User: Which surface of the transcriptional regulator MraZ does this antibody Fv cover?

The target sequence is: MFLGTYTPKLDDKGRLTLPAKFRDELTGGLVVTKGQDHSLAVYPKEEFAARARKAAAVSRTSPEARAFIRNLAASADEQRPDAQGRITLSVGHRSYAGLTRECVVIGSVDFLEIWDAQAWATYQEETEAAFAAAEDDVLDGFL

The starting Fv is: VH: QITLKESGPTLVKPTQTLTLTCTFSGFSFEDEDVEISWIRQPPGKALEWLASIDSDDKKRYNPSLKSRLTVTKDTSKNQVVLTMTNMDPVDTATYYCARLGFESENYWGQGTLVTVSS VL: DIQMTQSPSSLSTSVGDRVTITCRASQDIRDSLAWYQQKPGKAPKLLIYDADDLYSGVASRFSGSGSGTDFTFTISSLQPEDVATYFCQQYRDYSYTFGQGTKLEIK

Predicted starting complex, target first:
């Protein structure tokens, strides 16, 4: 389970050190792909496979699901971190997420996300007020 | 600044247990994602990694030596302790503790020579 | 364990010469390789990480190249202060493993 926020730095070759707390679930293999809101998603290999199978089943009946699958699959990059927990982000992934040297890695329960630090700060500023105020309607049934 | 320093006996007899302490400053297991490693170097020979311990108390050991090694930490004292049992003259080496960050945070202690002799 | 084989074991050359040292890994380590300098009685100093990236504060005459299993360390113009033993280390997998070293001397 992936929780919390971390601020690793990206080097000029696209290397990023994963948080130590996240490494044990990822040493067997991971998949980096495009995420929502111009972020990157990093899945354990088996979690990605399960999600891809579900999405493939839906794509037969939905143009939106088909477009999503094409972006997910075409951008998927399978790799294994080194002993220091480093992965390499492709030029395409760095461009999609607008990554600069300052990155933010967040846990999203079953996977993690990589954001540009400025983009994450902007996203939080835009959404935190709604989160703090969304007590009745949005949270109904969630907890 | 960041420093690491090894301390412990410089002479041990065969079969005795070696205990070495690495004391560091300038960072903390509480404040950072840290791994400290023990590495030894017999005179005139290659470096050999022994053990590592990180902020999450995850421990890793050189498989050829793991039955003889124990690594622990004391977070409040900024210390890492290596224990190596059943010392033999072939274990005579300089012992280092190090923070092996490769893109940054690569720091080594000065090393301590441990001689195993009767 | 991933074995690191280094060549040559020693090298004697002149100030200003180009120095080349090689390191071979027994299996693919991508570019998870470091080069160190060690002077007698001193701890190792990191020079190059990730096969070709210069560590902070290291002189630009030092460089590295390679990926996979074959790696090269270069001093573009040897200086008197570069007399030392040089060795590689892989960090693709635990256990960390080191080359046996190349002792560099000046004629």
């Amino acid at each position: 389970m992936f929780l919390g926020t971390y601020t690793p730095k990206l080097d000029d070759k696209g290397r990023l050190t994963l948080p130590a707390k996240f490494r044990d679930e990822l040493t067997g293999g991971l998949v980096v792909t495009k995420g929502q809101d111009h972020s990157l998603a990093v899945y354990p290999k088996e979690e990605f496979a399960a999600r891809a199978r579900k999405a493939a089943a839906v794509s037969r009946t939905s143009p939106e699901a088909r477009a999503f699958i094409r972006n997910l699959a075409a951008s998927a990059d399978e790799q294994r971190p080194d002993a220091q927990g480093r992965i390499t982000l492709s030029v395409g992934h760095r461009s999609y997420a607008g990554l600069t040297r300052e990155c933010v890695v967040i846990g999203s329960v079953d996977f993690l996300e990589i954001w540009d630090a400025q983009a994450w700060a902007t996203y939080q500023e835009e959404t935190e007020a709604a989160f703090a105020a969304a007590e009745d309607d949005v949270l109904d049934g969630f907890l | 600044q960041i420093t690491l320093k090894e301390s412990g006996p410089t002479l041990v007899k065969p079969t005795q247990t070696l205990t070495l302490t690495c004391t560091f400053s300038g960072f903390s297991f509480e404040d950072e994602d840290v791994e400290i490693s023990w590495i030894r170097q017999p005179p005139g020979k290659a470096l050999e990694w022994l053990a590592s311990i990180d902020s999450d108390d995850k421990k890793r050991y050189n498989p050829s030596l793991k039955s003889r090694l124990t690594v622990t930490k004391d977070t409040s004292k900024n210390q890492v302790v290596l224990t190596m049992t059943n010392m033999d003259p072939v274990d005579t080496a300089t012992y280092y503790c190090a923070r092996l960050g490769f893109e940054s945070e690569n720091y080594w202690g000065q090393g301590t020579l441990v001689t195993v002799s009767s | 364990d991933i074995q690191m084989t280094q060549s040559p074991s020693s090298l004697s050359t002149s100030v200003g010469d180009r120095v080349t040292i090689t390191c071979r890994a027994s299996q693919d380590i991508r570019d998870s390789l470091a080069w160190y300098q060690q002077k007698p009685g001193k701890a190792p100093k990191l020079l190059i990480y990730d096969a070709d990236d210069l560590y902070s504060g290291v002189a630009s005459r030092f460089s590295g190249s390679g990926s996979g299993t074959d790696f090269t360390f270069t001093i573009s113009s040897l200086q008197p202060e570069d007399v030392a033993t040089y060795f590689c280390q892989q960090y693709r997998d635990y256990s960390y493993t080191f080359g046996q070293g190349t002792k560099l001397e000046i004629k």

Reply: It covers a patch of loops, strands and helix. On one side, the heavy chain meets target Ala20, Arg23 and Asp24. On another, acidic binder residues pair with target Lys13, Arg15 and Arg86. The CDR3 loops of both chains meet the target loop running from Arg80 to Gln84.

All structures and binding changes here come from computation, not measurement. Numbering is sequential along each chain.

User: Suppose someone mutates heavy-chain lysine 58 to histidine. Is that an upgrade for binding?

Reply: No, it is a predicted downgrade. Lys58, in CDR-H2, forms a salt bridge with target Asp24, whereas the shorter, mostly uncharged histidine hardly reaches it. Losing that charge pair probably explains the drop. The starting Fv remains the working design.

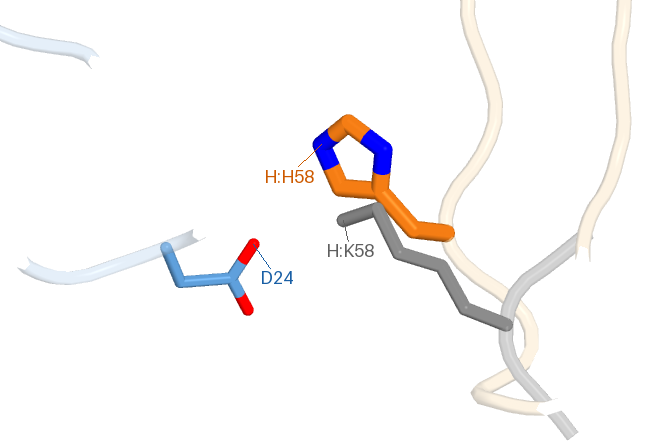
Heavy-chain lysine 58 (gray) to histidine (orange), with target Asp24 in blue. Throughout, dashed lines are the polar contacts of just the one model drawn; the text follows the consensus of the predictions, so the two can differ.

User: My colleague thinks heavy-chain aspartate 33 to leucine weakens binding. Is that true?

Reply: Yes, predicted binding is far weaker. Asp33, in CDR-H1, rests against target Ala20 and makes a salt bridge with target Arg23. The mutant cannot be placed reliably, so its contacts are unknown, but leucine has no charge to offer the arginine, which is a plausible cause.

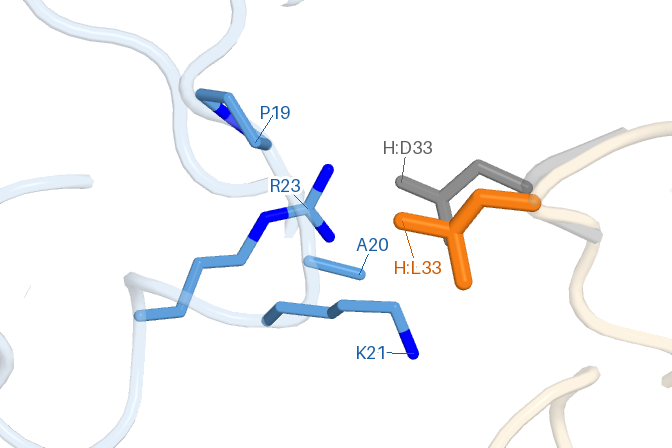
Heavy-chain aspartate 33 to leucine, laid onto the earlier design's pose, with target Pro19, Ala20, Lys21 and Arg23.

User: Is binding preserved, improved or reduced after heavy-chain glutamate 35 to tyrosine together with light-chain aspartate 93 to glutamate?

Reply: Reduced, by prediction. Glu35, in CDR-H1, has no consistent target contact, while Asp93, in CDR-L3, forms a salt bridge with target Arg80. The mutant's binding geometry is uncertain, and this pair alone cannot show which mutation is responsible.

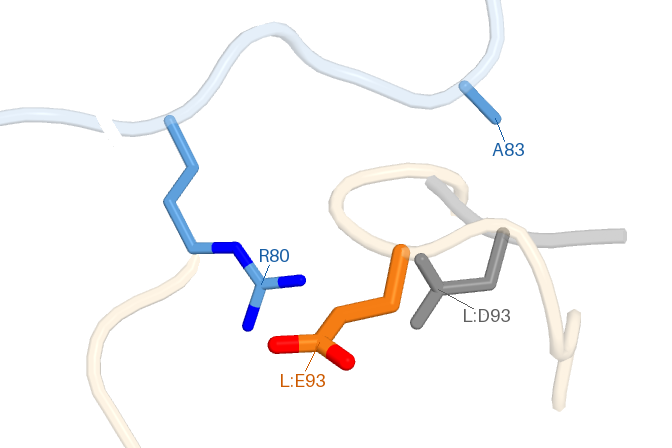
Light-chain aspartate 93 to glutamate, with target Arg80 and Ala83.

User: Determine whether light-chain aspartate 93 to glutamate alone retains, exceeds or falls short of the working design's binding.

Reply: It retains about the same predicted binding. Glutamate is one carbon longer but keeps the charge and the salt bridge with target Arg80. That points to heavy-chain Tyr35 as the liability in the previous mutant, perhaps through its bulk or the lost charge. The working design stays as it is.

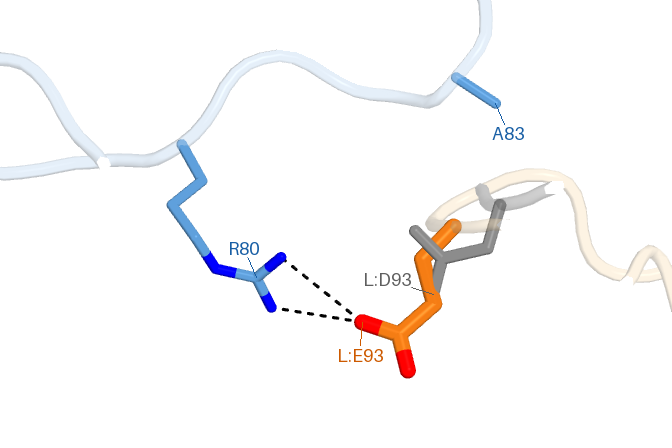
Light-chain aspartate 93 to glutamate, beside target Arg80 and Ala83.

User: Would light-chain arginine 92 to phenylalanine be an upgrade?

Reply: No, it is modelled as a downgrade. Arg92, in CDR-L3, sits near the like charge of target Arg80, yet hydrogen-bonds to that residue's backbone. Its own backbone also bonds to that of target Ala83. No dependable pose emerges for the mutant, but a phenyl ring cannot donate the side-chain hydrogen bond, which may matter more than relieving repulsion.

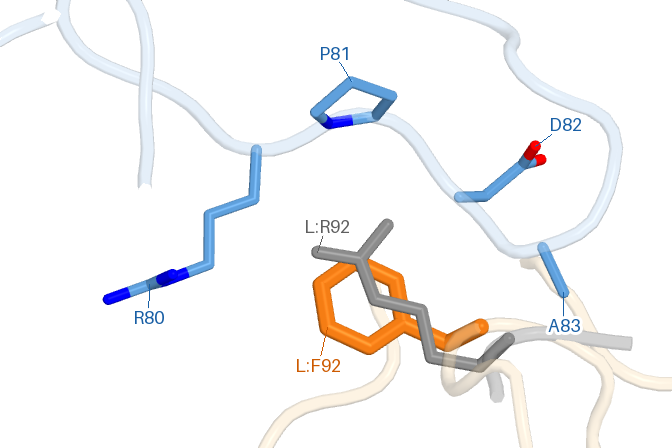
Light-chain arginine 92 to phenylalanine, with target Arg80, Pro81, Asp82 and Ala83.

User: My colleague expects heavy-chain aspartate 56 to tyrosine to bind more poorly. Do you agree?

Reply: No, it is predicted to bind more strongly. Asp56, in CDR-H2, only grazes target Ala20 and Lys21, whereas tyrosine packs against both. Its broad ring likely suits the alanine methyl group and the hydrocarbon stem of the lysine.

Elsewhere, light-chain Asp50 gains a backbone hydrogen bond with target Arg15, and heavy-chain Glu103 escapes the like charge of target Asp11, although light-chain Asp53 loses its salt bridge with target Lys13. This mutant becomes the working design.

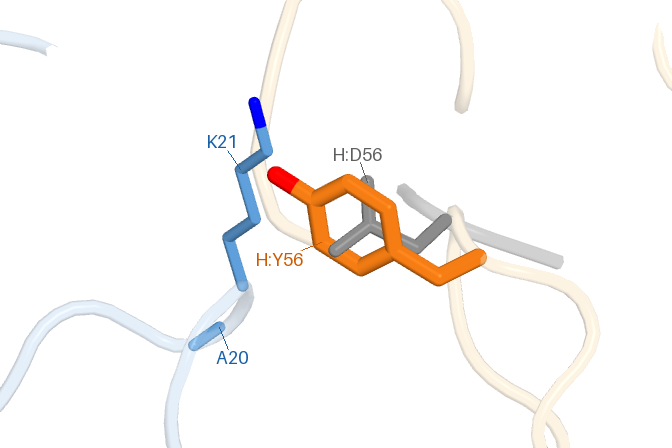
Heavy-chain aspartate 56 to tyrosine, with target Ala20 and Lys21.

User: On that background, does heavy-chain lysine 58 to histidine preserve, improve or reduce binding?

Reply: It improves computed binding. Lysine packs and forms a salt bridge with target Asp24. Histidine gives up the bridge but lies against both target Lys21 and Asp24. In the light chain, Asp31 gains a salt bridge with target Lys13 and Arg92 a hydrogen bond to the backbone of target Pro81, while some contacts with target Arg15 go.

The same mutation is unfavorable in the starting Fv, so heavy-chain Tyr56 probably helps seat the histidine ring. His58 joins the working design.

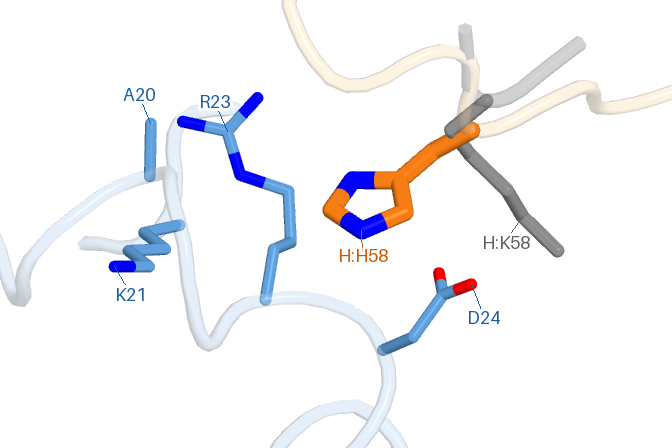
Heavy-chain lysine 58 to histidine, with target Ala20, Lys21, Arg23 and Asp24.

User: Does light-chain tyrosine 96 to leucine retain, exceed or fall short of that binding?

Reply: It is expected to retain it. Tyr96, in CDR-L3, leans on target Ala83, and the smaller leucine scarcely meets it, so this packing appears dispensable. The working design keeps tyrosine.

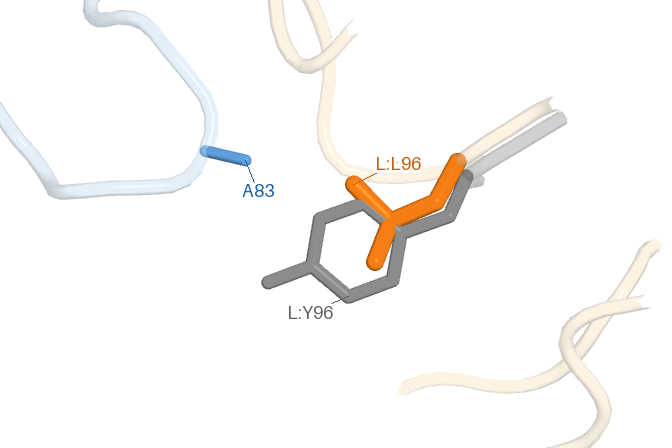
Light-chain tyrosine 96 to leucine, with target Ala83.

User: Suppose the mutation is light-chain arginine 92 to leucine. Is that an upgrade?

Reply: No, the prediction is a downgrade. Arginine hydrogen-bonds to the backbone of target Arg80 and Pro81. Leucine instead packs against target Asp82 and makes a backbone-to-backbone bond with target Ala83, while light-chain Tyr91 gains contact with target Gln84. These apparently do not compensate. Both leucine and phenylalanine fare worse here, suggesting that the side chain's hydrogen bonding matters.

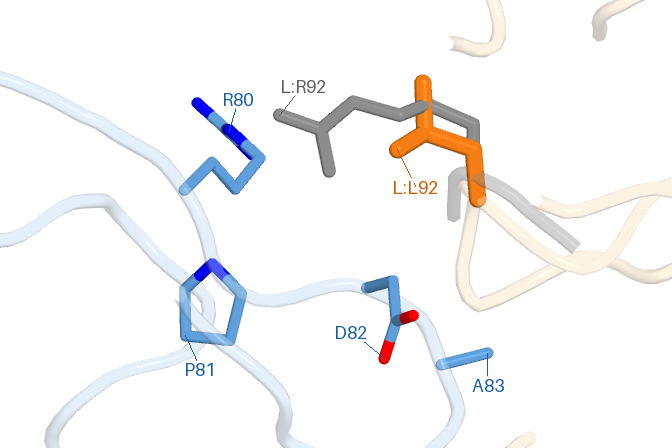
Light-chain arginine 92 to leucine, with target Arg80, Pro81, Asp82 and Ala83.

User: Is my colleague justified in expecting weaker binding from heavy-chain aspartate 54 to asparagine plus heavy-chain histidine 58 to serine?

Reply: Yes, modelled binding is weaker. Position 54, in CDR-H2, is marginal either way: aspartate brushes target Arg23, and asparagine brushes target Ala20. Ser58 hydrogen-bonds to target Asp24 but lacks histidine's packing against it and target Lys21. The lost packing could be the cause, but so could the lost negative charge.

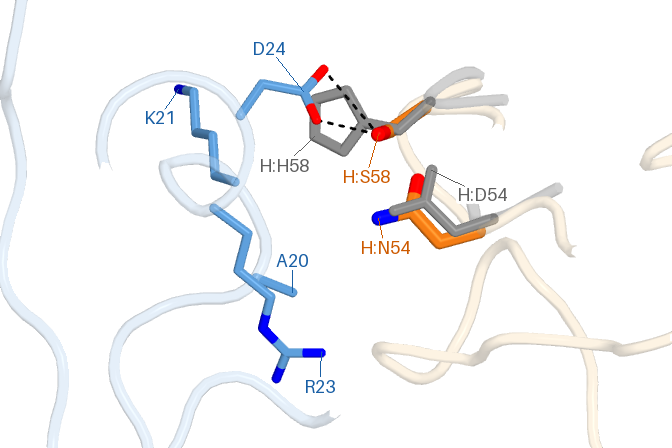
Heavy-chain histidine 58 to serine and aspartate 54 to asparagine, with target Ala20, Lys21, Arg23 and Asp24.

User: Is binding preserved, improved or reduced following light-chain arginine 30 to tyrosine and light-chain aspartate 93 to asparagine?

Reply: Greatly reduced, in the prediction. Arg30, in CDR-L1, skims target Gln79 and Thr88, and tyrosine finds no stable contact. Asp93 now only lightly touches target Arg80 and Ala83, while asparagine packs against Arg80 without a complementary charge. Light-chain Arg92 moves clear of that arginine's charge but loses its bond to target Pro81. These modest shifts do not readily explain so large a drop.

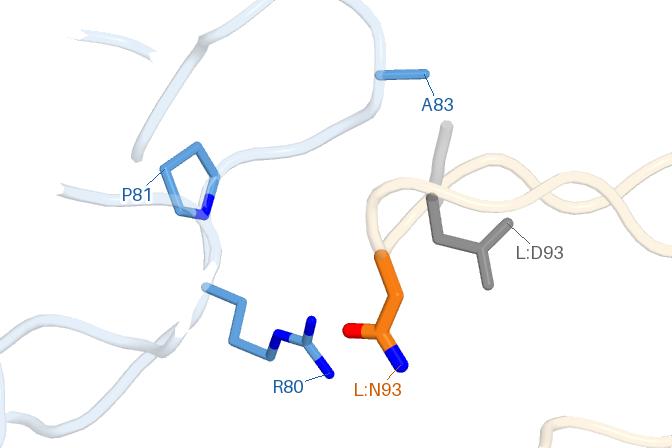
Light-chain aspartate 93 to asparagine, with target Arg80, Pro81 and Ala83.

User: Determine whether heavy-chain phenylalanine 102 to valine with light-chain tyrosine 96 to leucine retains, exceeds or falls short of the working design's binding.

Reply: It is predicted to exceed it. Phe102, in CDR-H3, packs against target Gln84. Valine keeps that contact and adds a backbone hydrogen bond, perhaps because a smaller side chain lets the loop settle closer. In the light chain, Leu96 again gives up most contact with target Ala83, Tyr91 gains packing with target Gln84, and Arg92 loses both its bond to target Pro81 and its closeness to the charge of target Arg80.

Since Leu96 alone makes little difference, valine probably drives the gain, though the two may cooperate. Both enter the working design.

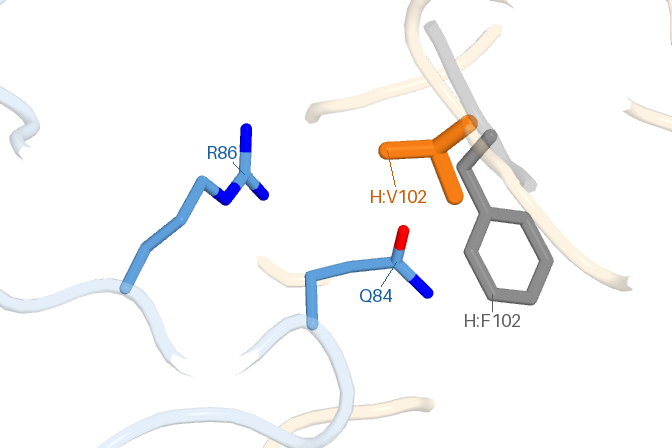
Heavy-chain phenylalanine 102 to valine, with target Gln84 and Arg86.

User: Would heavy-chain glutamate 103 to arginine plus light-chain serine 32 to lysine be an upgrade?

Reply: No, it is a large computed downgrade. Glu103, in CDR-H3, forms a salt bridge with target Arg86 despite lying near target Asp11. Ser32, in CDR-L1, just reaches target Asp82. The mutant has no trustworthy pose. Both new side chains are long and positive, which probably suits this largely basic patch poorly, but their effects cannot be separated.

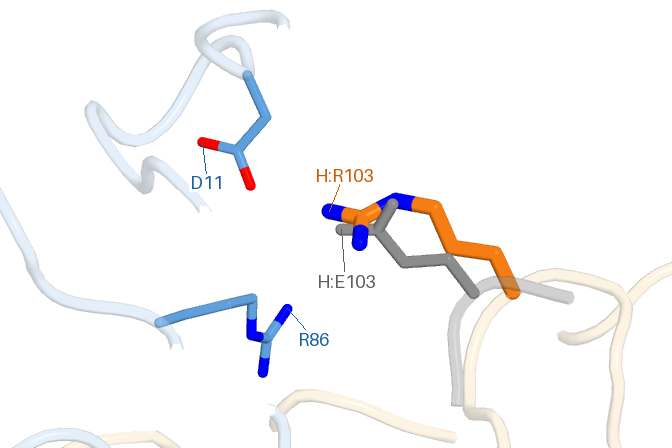
Heavy-chain glutamate 103 to arginine, laid onto the earlier design's pose, with target Asp11 and Arg86.

User: My colleague thinks heavy-chain tyrosine 56 to aspartate binds more poorly than the working design. Is that so?

Reply: Yes, far more poorly by prediction. Tyrosine covers target Ala20 and Lys21, while aspartate keeps only Lys21. Heavy-chain His58 gains a hydrogen bond to target Asp24 but loses its packing with target Lys21, and heavy-chain Val102 loses its bond to target Gln84. The tyrosine thus seems to support contacts beyond its own, and it stays.

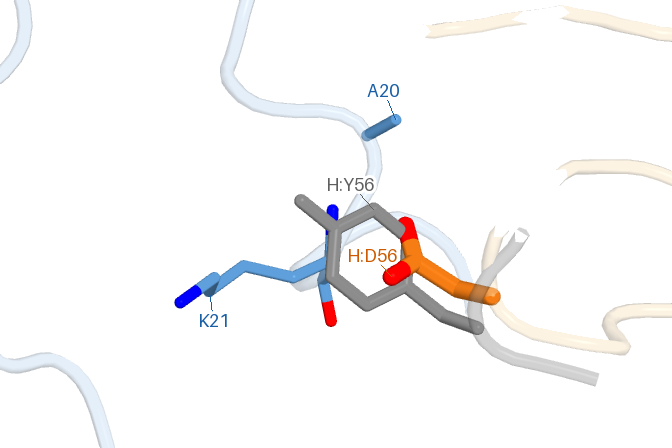
Heavy-chain tyrosine 56 to aspartate, with target Ala20 and Lys21.

User: Which design is best overall?

Reply: The best carries heavy-chain aspartate 56 to tyrosine, lysine 58 to histidine and phenylalanine 102 to valine, plus light-chain tyrosine 96 to leucine. Its predicted binding is far better than the starting Fv's, and its interface is modelled with confidence.

Its sequence is: VH: QITLKESGPTLVKPTQTLTLTCTFSGFSFEDEDVEISWIRQPPGKALEWLASIDSYDHKRYNPSLKSRLTVTKDTSKNQVVLTMTNMDPVDTATYYCARLGVESENYWGQGTLVTVSS VL: DIQMTQSPSSLSTSVGDRVTITCRASQDIRDSLAWYQQKPGKAPKLLIYDADDLYSGVASRFSGSGSGTDFTFTISSLQPEDVATYFCQQYRDYSLTFGQGTKLEIK

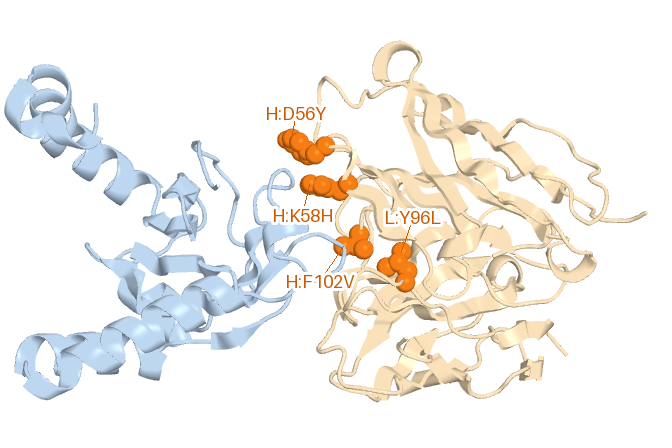
The whole final complex, with the target pale blue, the binder pale orange and side chains that differ from the start as orange spheres.

User: What does this target want from a binder?

Reply: The predictions favor rings against the target stretch from Ala20 to Asp24: tyrosine at heavy-chain 56 and, with that in place, histidine at heavy-chain 58. Nearby they favor acids, with heavy-chain Asp33 against target Ala20 and heavy-chain Glu35 pairing with target Arg23 in the final model.

Along the target loop from Arg80 to Gln84, they favor hydrogen bonds involving backbone. Heavy-chain Leu100 and a compact Val102 hold target Gln84, light-chain Tyr91 holds target Ala83, and light-chain Arg92 holds target Arg80. The basic target residues Lys13, Arg15 and Arg86 are met by light-chain Asp31, Asp50, Asp52 and Asp53 and heavy-chain Glu103. Light-chain 93 tolerates either acid, and light-chain 96 tolerates leucine.

The predictions disfavor hydrophobic replacements at heavy-chain 33 or light-chain 92, aspartate at heavy-chain 56 and probably tyrosine at heavy-chain 35. From paired mutations only, they also caution against neutralizing interface acids or adding positive charge facing the basic patch.